# Designing a nanobody against a phage helix-turn-helix protein

The target is a helix-turn-helix domain protein from unclassified Caudoviricetes.

Target sequence: MIVFVIKHLSEEKGLSRYKLAKLAGISKPYLILLEDNKRMNPTLHVLESIANVLNVNVKKLFYSELDVEELREEMYRRIEVLGLDSKEVYEISQIIDLLLNVEGTFK

Starting nanobody, numbered sequentially rather than by an antibody scheme: QVQLVESGGGLVQAEGSLRLSCLVSGDLFGIAVLGWYRQAPGKQREFVARINPYGNPTYADSVRGRFTISKDNSKKTLYLQMGSLQPEDTAVYYCRLKTPDTYWGQGTQVTVSS

Predicted starting complex, target first:
Amino acid sequence: MIVFVIKHLSEEKGLSRYKLAKLAGISKPYLILLEDNKRMNPTLHVLESIANVLNVNVKKLFYSELDVEELREEMYRRIEVLGLDSKEVYEISQIIDLLLNVEGTFK
Amino acid sequence: QVQLVESGGGLVQAEGSLRLSCLVSGDLFGIAVLGWYRQAPGKQREFVARINPYGNPTYADSVRGRFTISKDNSKKTLYLQMGSLQPEDTAVYYCRLKTPDTYWGQGTQVTVSS
């Protein structure tokens, strides 16, 4: 659902995984899991730390396969099938919140 | 700079087949979600199919089982194999490349006659 492009950016900047993890204050195993899309929900703080090391806007580290409108439609479908309290609904709501926070839509 | 060029559209009889191609320039092909959208005259653009960087496809319900999305990383080309075509599949088909930014091709016309 979320795709991280951190490896692409670090290779473009010539920065090794070891150095990126060290400078961002995260473990190398955690960074590898994130880059391999095996950790779906990093905190905004972690993402901002990586973005600062790479000298890019945090919104450039990742994207959603679905846009926000498509995600809302999928969330409503999951509520109908799985229920409001389901893990699957919670996960998609967190993705929507992340996308909205990095786009600065609260203005 | 990223450019997307669609080809393979045309006129086909109902129940026929077409294969659309989308050639992608630039270095984003391998990290992007690639997709096909279509727009019939007087209608909103609608999702048809997408394939993520890991090779997992997703289809709109209206085309599931009839259309197959695929890609060739060495040729930087996205494909849409369209089978069992019906007149309601008539539309301009657009290639889409999604990263943090979104890129569209100019579209290719598909017309299905009865």

However plausible they look, the structures and binding effects described here are computed predictions, not measurements.

## 1. P100->A

P100, in the binder's CDR3, rests against target V5, K60 and Y63. Would P100->A be preferred over the starting design for engaging the target?

Yes, it is predicted to bind better, and it becomes the current lead. A100 only grazes target Y63. Elsewhere, binder Y54 reaches target V3, and binder K98 trades its contact with target Y63 for one with E65 and a hydrogen bond to the S64 backbone. The gain may come from this resettling more than from alanine itself.

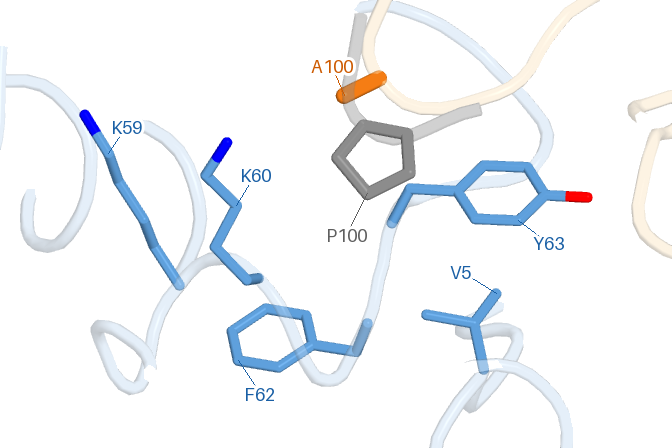
P100->A, with the old side chain in gray, the new one in orange, and target V5, K59, K60, F62 and Y63 in blue. Here and below, any dashes link polar atoms that lie close in one sampled model; the text follows the consensus of the predictions, so the two can differ.

## 2. V33->L

V33, in the binder's CDR1, makes a backbone hydrogen bond to target Y63 and nestles against Y63 and E65. What is the predicted effect of V33->L on binding?

Negative, and strongly so. The design has no reliable bound structure. Leucine reaches farther than valine and lacks its branch next to the backbone, so it may not fit this spot.

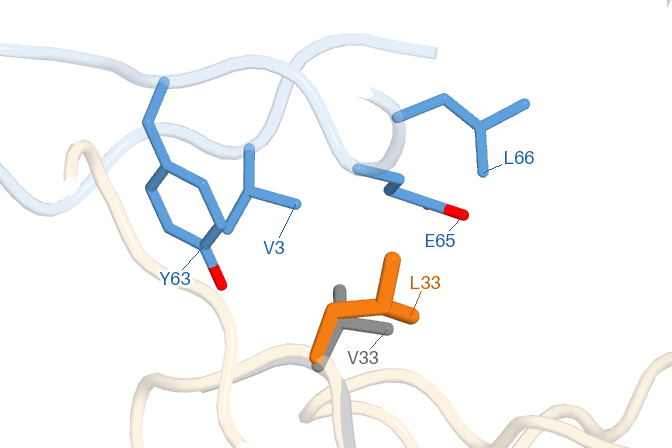
V33->L, laid onto the earlier design's pose beside target V3, Y63, E65 and L66.

## 3. Y54->R

Y54, in the binder's CDR2, lies against target V3, D36 and N37. After Y54->R, does the binder attach better than the current lead?

No, it is predicted to attach less well. R54 forms a hydrogen bond to the backbone of target N37 but gives up the ring's packing. With the rest of the binder as it stands, that seems a poor trade.

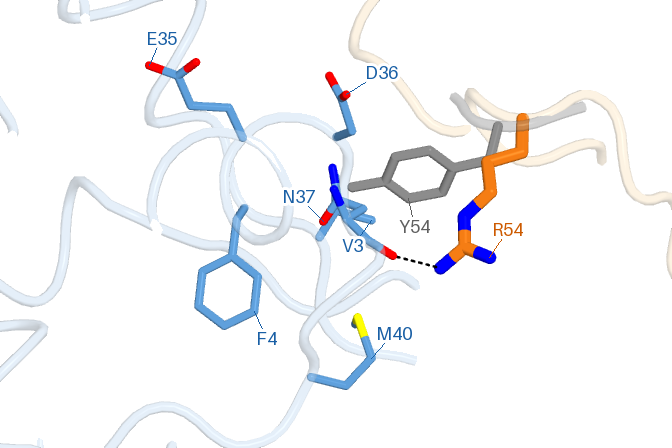
Y54->R beside target V3, D36 and N37.

## 4. R96->Y

R96, in the binder's CDR3, forms a salt bridge with target E70. How would R96->Y alter engagement with the target?

It sharply weakens predicted engagement, leaving no dependable placement for the binder. Tyrosine has no positive charge to offer this acidic part of the target, and its rigid ring may also be harder to accommodate.

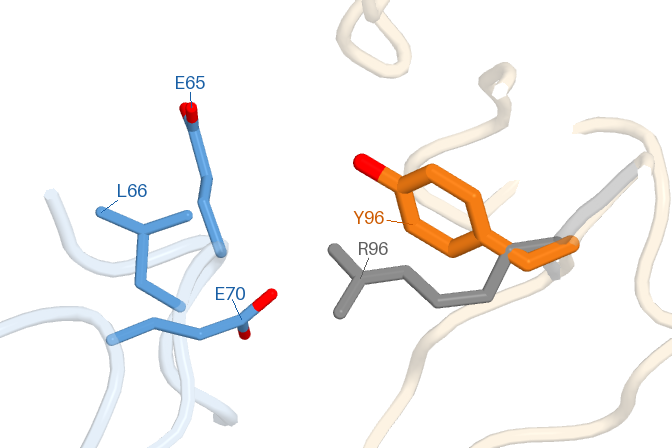
R96->Y, laid onto the earlier design's pose near target E65, L66 and E70.

## 5. V33->Y

Binder V33 touches target Y63 and E65, with a backbone hydrogen bond to Y63. How would binding shift if the binder took on V33->Y?

It is expected to weaken greatly, and the bound arrangement becomes uncertain. As with leucine, size is the likely problem: a bulky ring could push CDR1 too far from the target to keep the backbone bond.

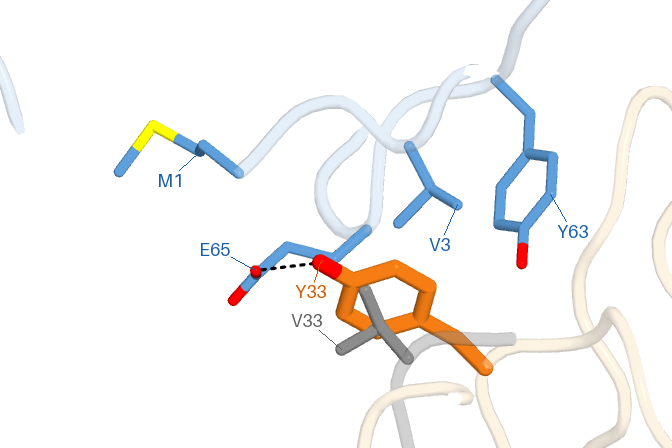
V33->Y among target M1, V3, Y63 and E65.

## 6. N52->L

N52, in the binder's CDR2, hydrogen-bonds to target E65. Would N52->L be preferred over the current lead?

No, the current lead is predicted to bind better. L52 touches target E65, but its hydrocarbon side chain cannot donate a hydrogen bond, which probably explains some of the loss. Binder R96 gains a bond to the E65 backbone, while binder I31, R50 and Y54 lose contact with target V5, L66 and V3, respectively.

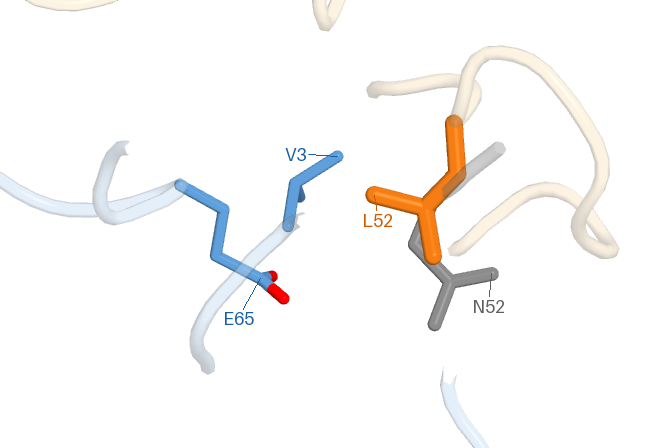
N52->L next to target V3 and E65.

## 7. Y54->F

Binder Y54 leans on target V3, D36 and N37. What does removing its hydroxyl through Y54->F do to predicted binding?

It is neutral, so the current lead stays. F54 keeps the contacts with target V3 and N37 but not D36, and binder D27 comes near the similarly charged target E12. The hydroxyl appears to add little.

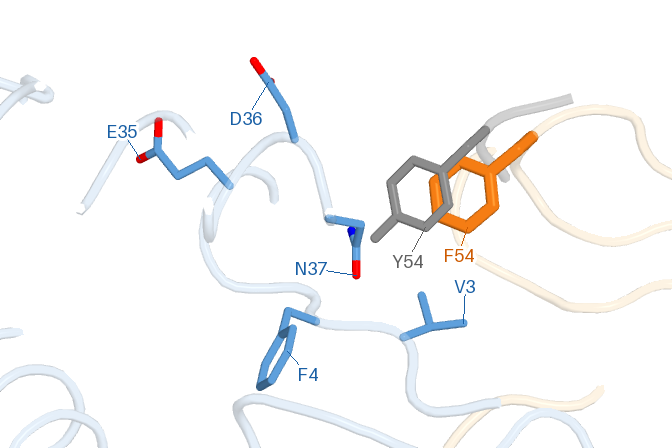
Y54->F beside target V3, D36 and N37.

## 8. T99->S

T99, in the binder's CDR3, sits against target Y63. Does the binder attach better after T99->S?

No, its modelled attachment is far poorer. S99 still meets target Y63, but neighboring binder K98 loses its packing against target E65 and L66. Threonine's methyl group may help hold the loop in shape, though the contacts alone do not explain so large a drop.

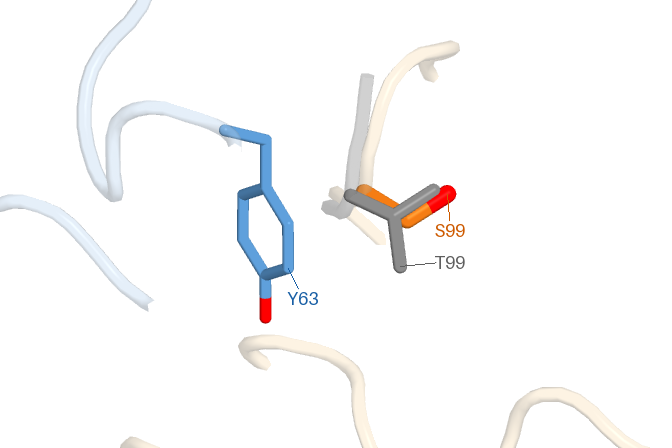
T99->S next to target Y63.

## 9. N52->Y

The amide of binder N52 supplies a hydrogen bond to target E65. How would N52->Y affect engagement?

It weakens predicted engagement severely, and no trustworthy complex emerges. Tyrosine can donate a hydrogen bond too, but from the far end of a large ring. Together with the leucine result, this suggests that the position needs a side chain both short and polar.

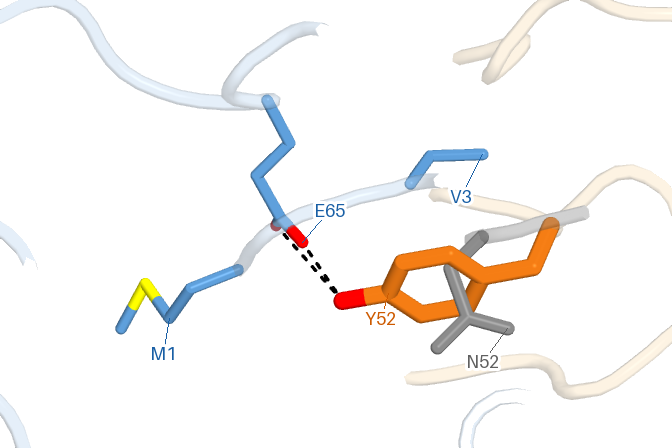
N52->Y near target M1, V3 and E65.

## 10. V33->T

Binder V33 holds target Y63 through a backbone hydrogen bond and presses against Y63 and E65. Which way would binding shift with V33->T?

It is expected to strengthen, and this design becomes the current lead, carrying P100->A/V33->T. T33 keeps valine's contacts and adds a side-chain hydrogen bond to target Y63. Binder R96 gains a bond to the target E65 backbone, while binder K98 loses its packing against E65 and L66. Threonine probably suits the site because it brings a hydroxyl in nearly the same shape as valine.

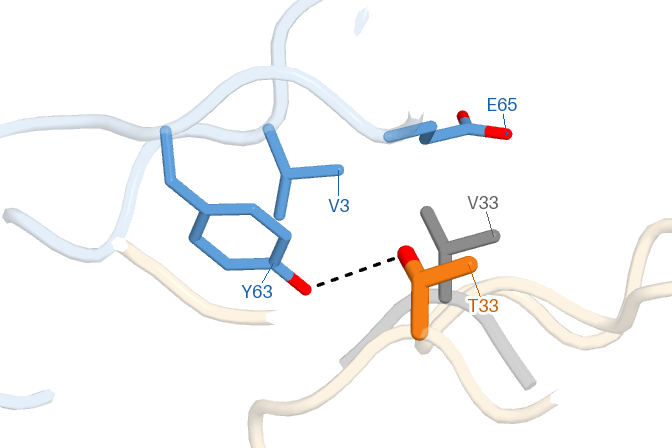
V33->T among target V3, Y63 and E65.

## 11. Y54->R/A100->P/T102->S

In the current lead, Y54 touches target V3 and N37 and hydrogen-bonds to the E35 backbone. Binder A100 brushes target Y63, and T102, also in CDR3, has no lasting target contact. Would Y54->R/A100->P/T102->S be preferred for engaging the target?

Yes, it is predicted to bind better, and all three changes pass into the current lead. R54 bonds to the backbone of target D36, although it lies near the positive K38. The restored P100 covers target V5, K60 and Y63, while S102 finds no steady partner.

Salt bridges form from binder R50 to target E70 and from binder R96 and K98 to target D67. In exchange, R50 loses its bridge to target E65, R96 its bond to the E65 backbone, and binder Y37 its hydrogen bond to target E70.

The new charge pairing may underlie the gain, but no single change can take the credit. R54 and P100 each come off worse in the earlier single comparisons, so their surroundings seem to matter.

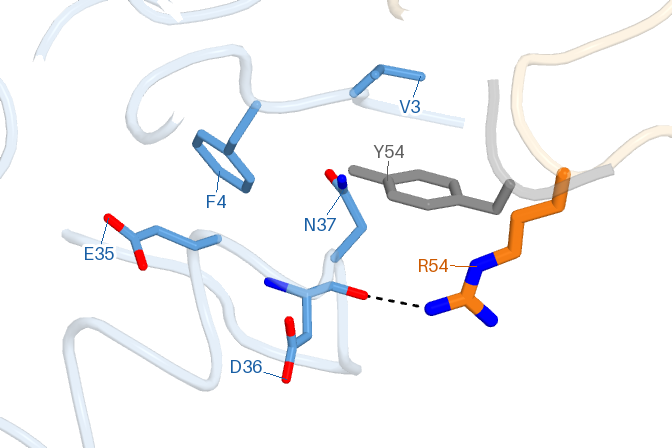
Y54->R near target V3, E35, D36 and N37.

## 12. I31->T

I31, in the binder's CDR1, lies against target V5 and H8 and makes a backbone hydrogen bond to Y63. What verdict describes the predicted effect of I31->T on binding?

Negative. T31 retains the backbone bond and the contact with target H8 but no longer reaches V5. The smaller, more polar side chain probably leaves that hydrophobic spot less well covered.

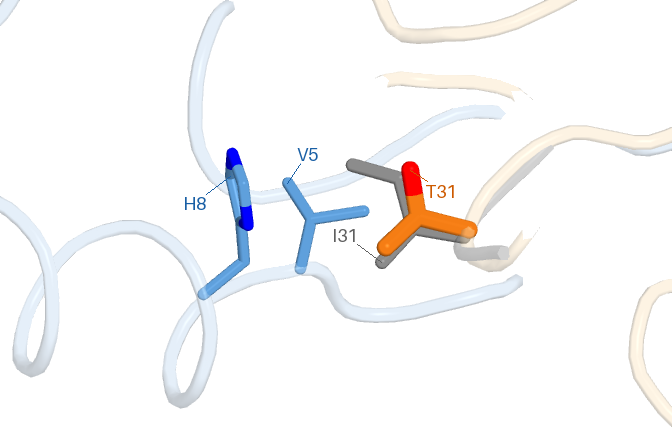
I31->T beside target V5 and H8.

## 13. R54->K

Binder R54 bonds to the target D36 backbone, close to the like charge of K38. After R54->K, does the binder attach better than before?

No, predicted attachment is about the same, and the current lead stays. K54 only skims target N37, which suggests that arginine's hydrogen bond brings little net benefit.

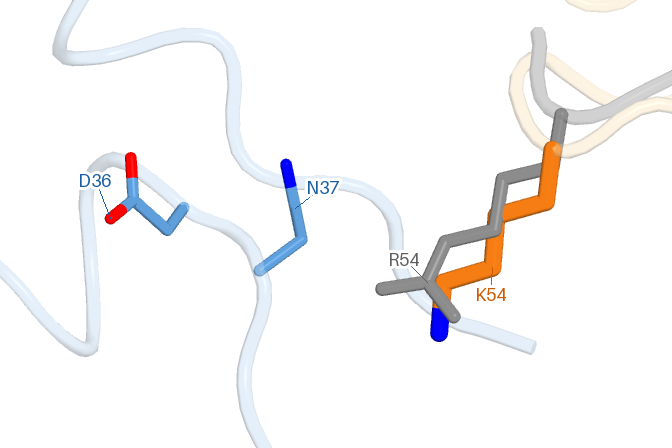
R54->K next to target D36 and N37.

## 14. R96->N

Binder R96 now forms a salt bridge with target D67. What would R96->N do to engagement?

It greatly weakens predicted engagement. The short, neutral N96 makes no stable target contact. Binder K98 also loses its bridge to D67, and binder R50 comes away from target L66. As with tyrosine here, the likely cause is the loss of a long, positive side chain facing an acidic patch.

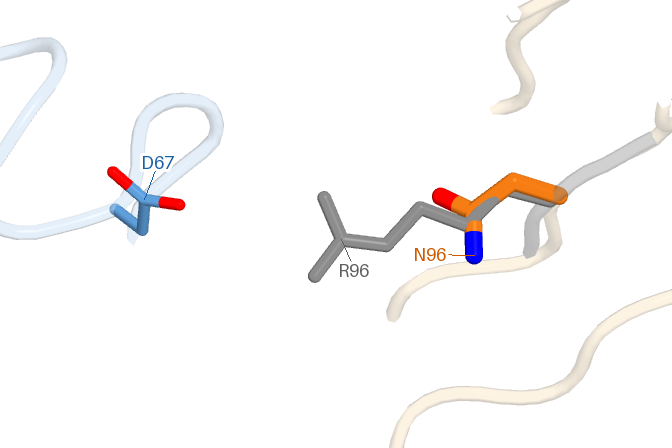
R96->N near target D67.

## 15. R54->Q

Binder R54 reaches the backbone of target D36, with positive K38 nearby. How would binding shift if R54->Q removed the binder's charge here?

It is not expected to shift appreciably, so arginine stays. Q54 has no consistent target contact. Losing the hydrogen bond and relieving the repulsion may cancel out, or both may simply be minor.

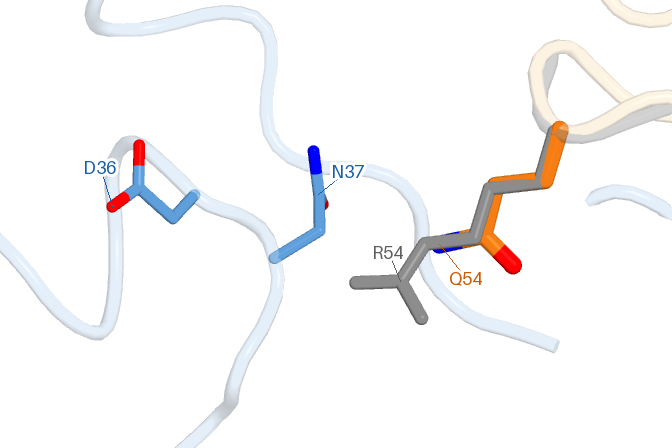
R54->Q beside target D36 and N37.

## 16. G30->P

G30, in the binder's CDR1, makes no sustained contact with the target. Would G30->P be preferred over the current lead?

No, neither is predicted to bind better, and glycine stays. P30 also has no regular partner, although binder Y37 regains its hydrogen bond to target E70. The loop seems to tolerate a stiffer residue here without profiting from it.

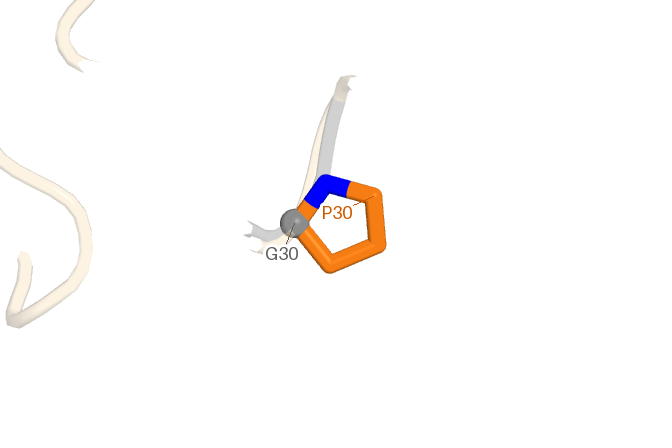
G30->P, with no target residue close enough to be drawn.

## 17. R50->K/R54->I/D101->G

In the binder's CDR2, R50 rests on target L66 and pairs with E70, while R54 bonds to the target D36 backbone near K38. In CDR3, D101 forms a salt bridge with target K60. What is the predicted effect of R50->K/R54->I/D101->G on binding?

Negative, by a wide margin, and the binder cannot be placed with confidence. Lysine has less reach than arginine, isoleucine offers no side-chain hydrogen bond, and glycine removes a charge while loosening the loop. Since position 54 tolerates lysine and glutamine, the other two changes are likelier causes, but none is tested alone.

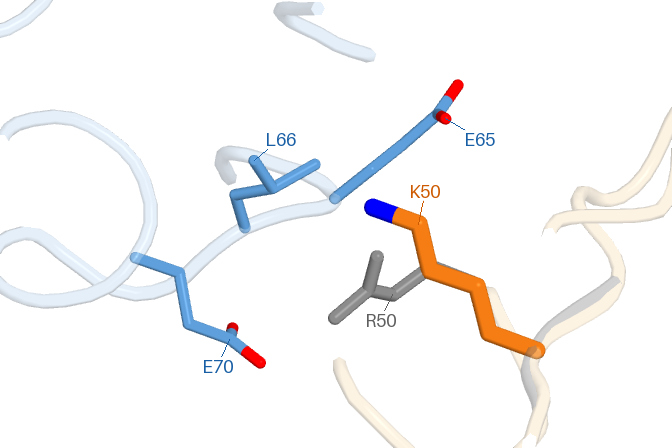
R50->K, laid onto the earlier design's pose near target E65, L66 and E70.

## 18. P100->L

Binder P100 fits against target V5, K60 and Y63. Does the binder attach better after P100->L?

No, it is predicted to attach much less well. L100 makes only glancing contact with target K59, K60, F62 and Y63. Binder R50 and K98 lose their bridges to target E70 and D67, and binder N52 loses its packing against target E65. Target E70 instead bonds with binder Y37 and R96. Since both proline and alanine can serve here, leucine's bulk probably unsettles the loop and its neighbors.

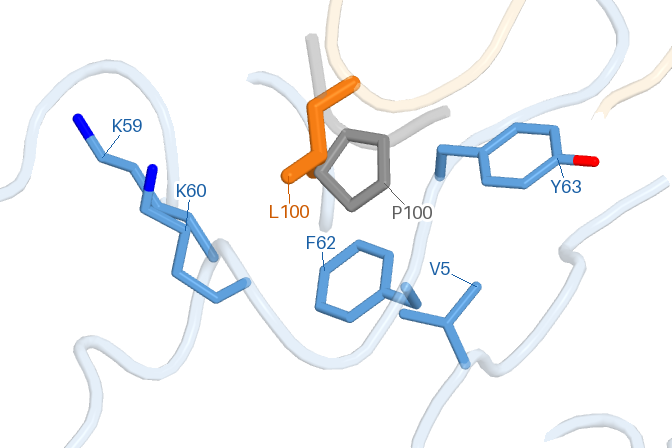
P100->L among target V5, K59, K60, F62 and Y63.

## The best design and what this target wants

Design 11 is the best overall, with a confidently modelled interface and far better predicted binding than the start. Its net changes are V33->T/Y54->R/T102->S, since position 100 returns to proline.

Final sequence: QVQLVESGGGLVQAEGSLRLSCLVSGDLFGIATLGWYRQAPGKQREFVARINPRGNPTYADSVRGRFTISKDNSKKTLYLQMGSLQPEDTAVYYCRLKTPDSYWGQGTQVTVSS

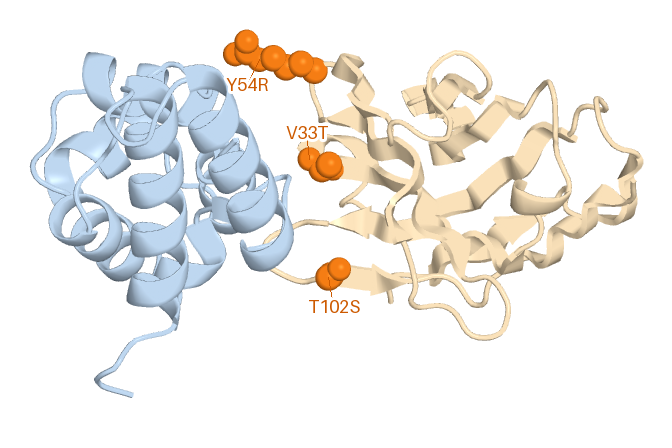
The whole final complex, with the target in pale blue, the binder in pale orange and the side chains that differ from the start as orange spheres.

The predictions favor a close fit around the target strand bearing Y63. Binder positions 31 and 33 both make backbone hydrogen bonds to that residue. Position 31 does better with hydrophobic isoleucine, which reaches target V5, and position 33 with a small branched side chain, especially threonine with its added hydrogen bond. In CDR3, threonine is favored over serine at 99, and a compact proline or alanine at 100.

They also favor polar and positive partners for the target's acidic E65, D67 and E70: a short hydrogen-bond donor at binder position 52, and long, positive side chains at 50, 96 and 98. Binder D101 adds a salt bridge to target K60. The evidence is most direct for N52 and R96, since R50, K98 and D101 are never changed alone.

Binder position 30 accepts proline, and 54 accepts several side chains, depending on the rest of the design. The predictions disfavor extra bulk at 33, 52 or 100, trimming the side chain at 31 or 99, and removing the positive charge at 96.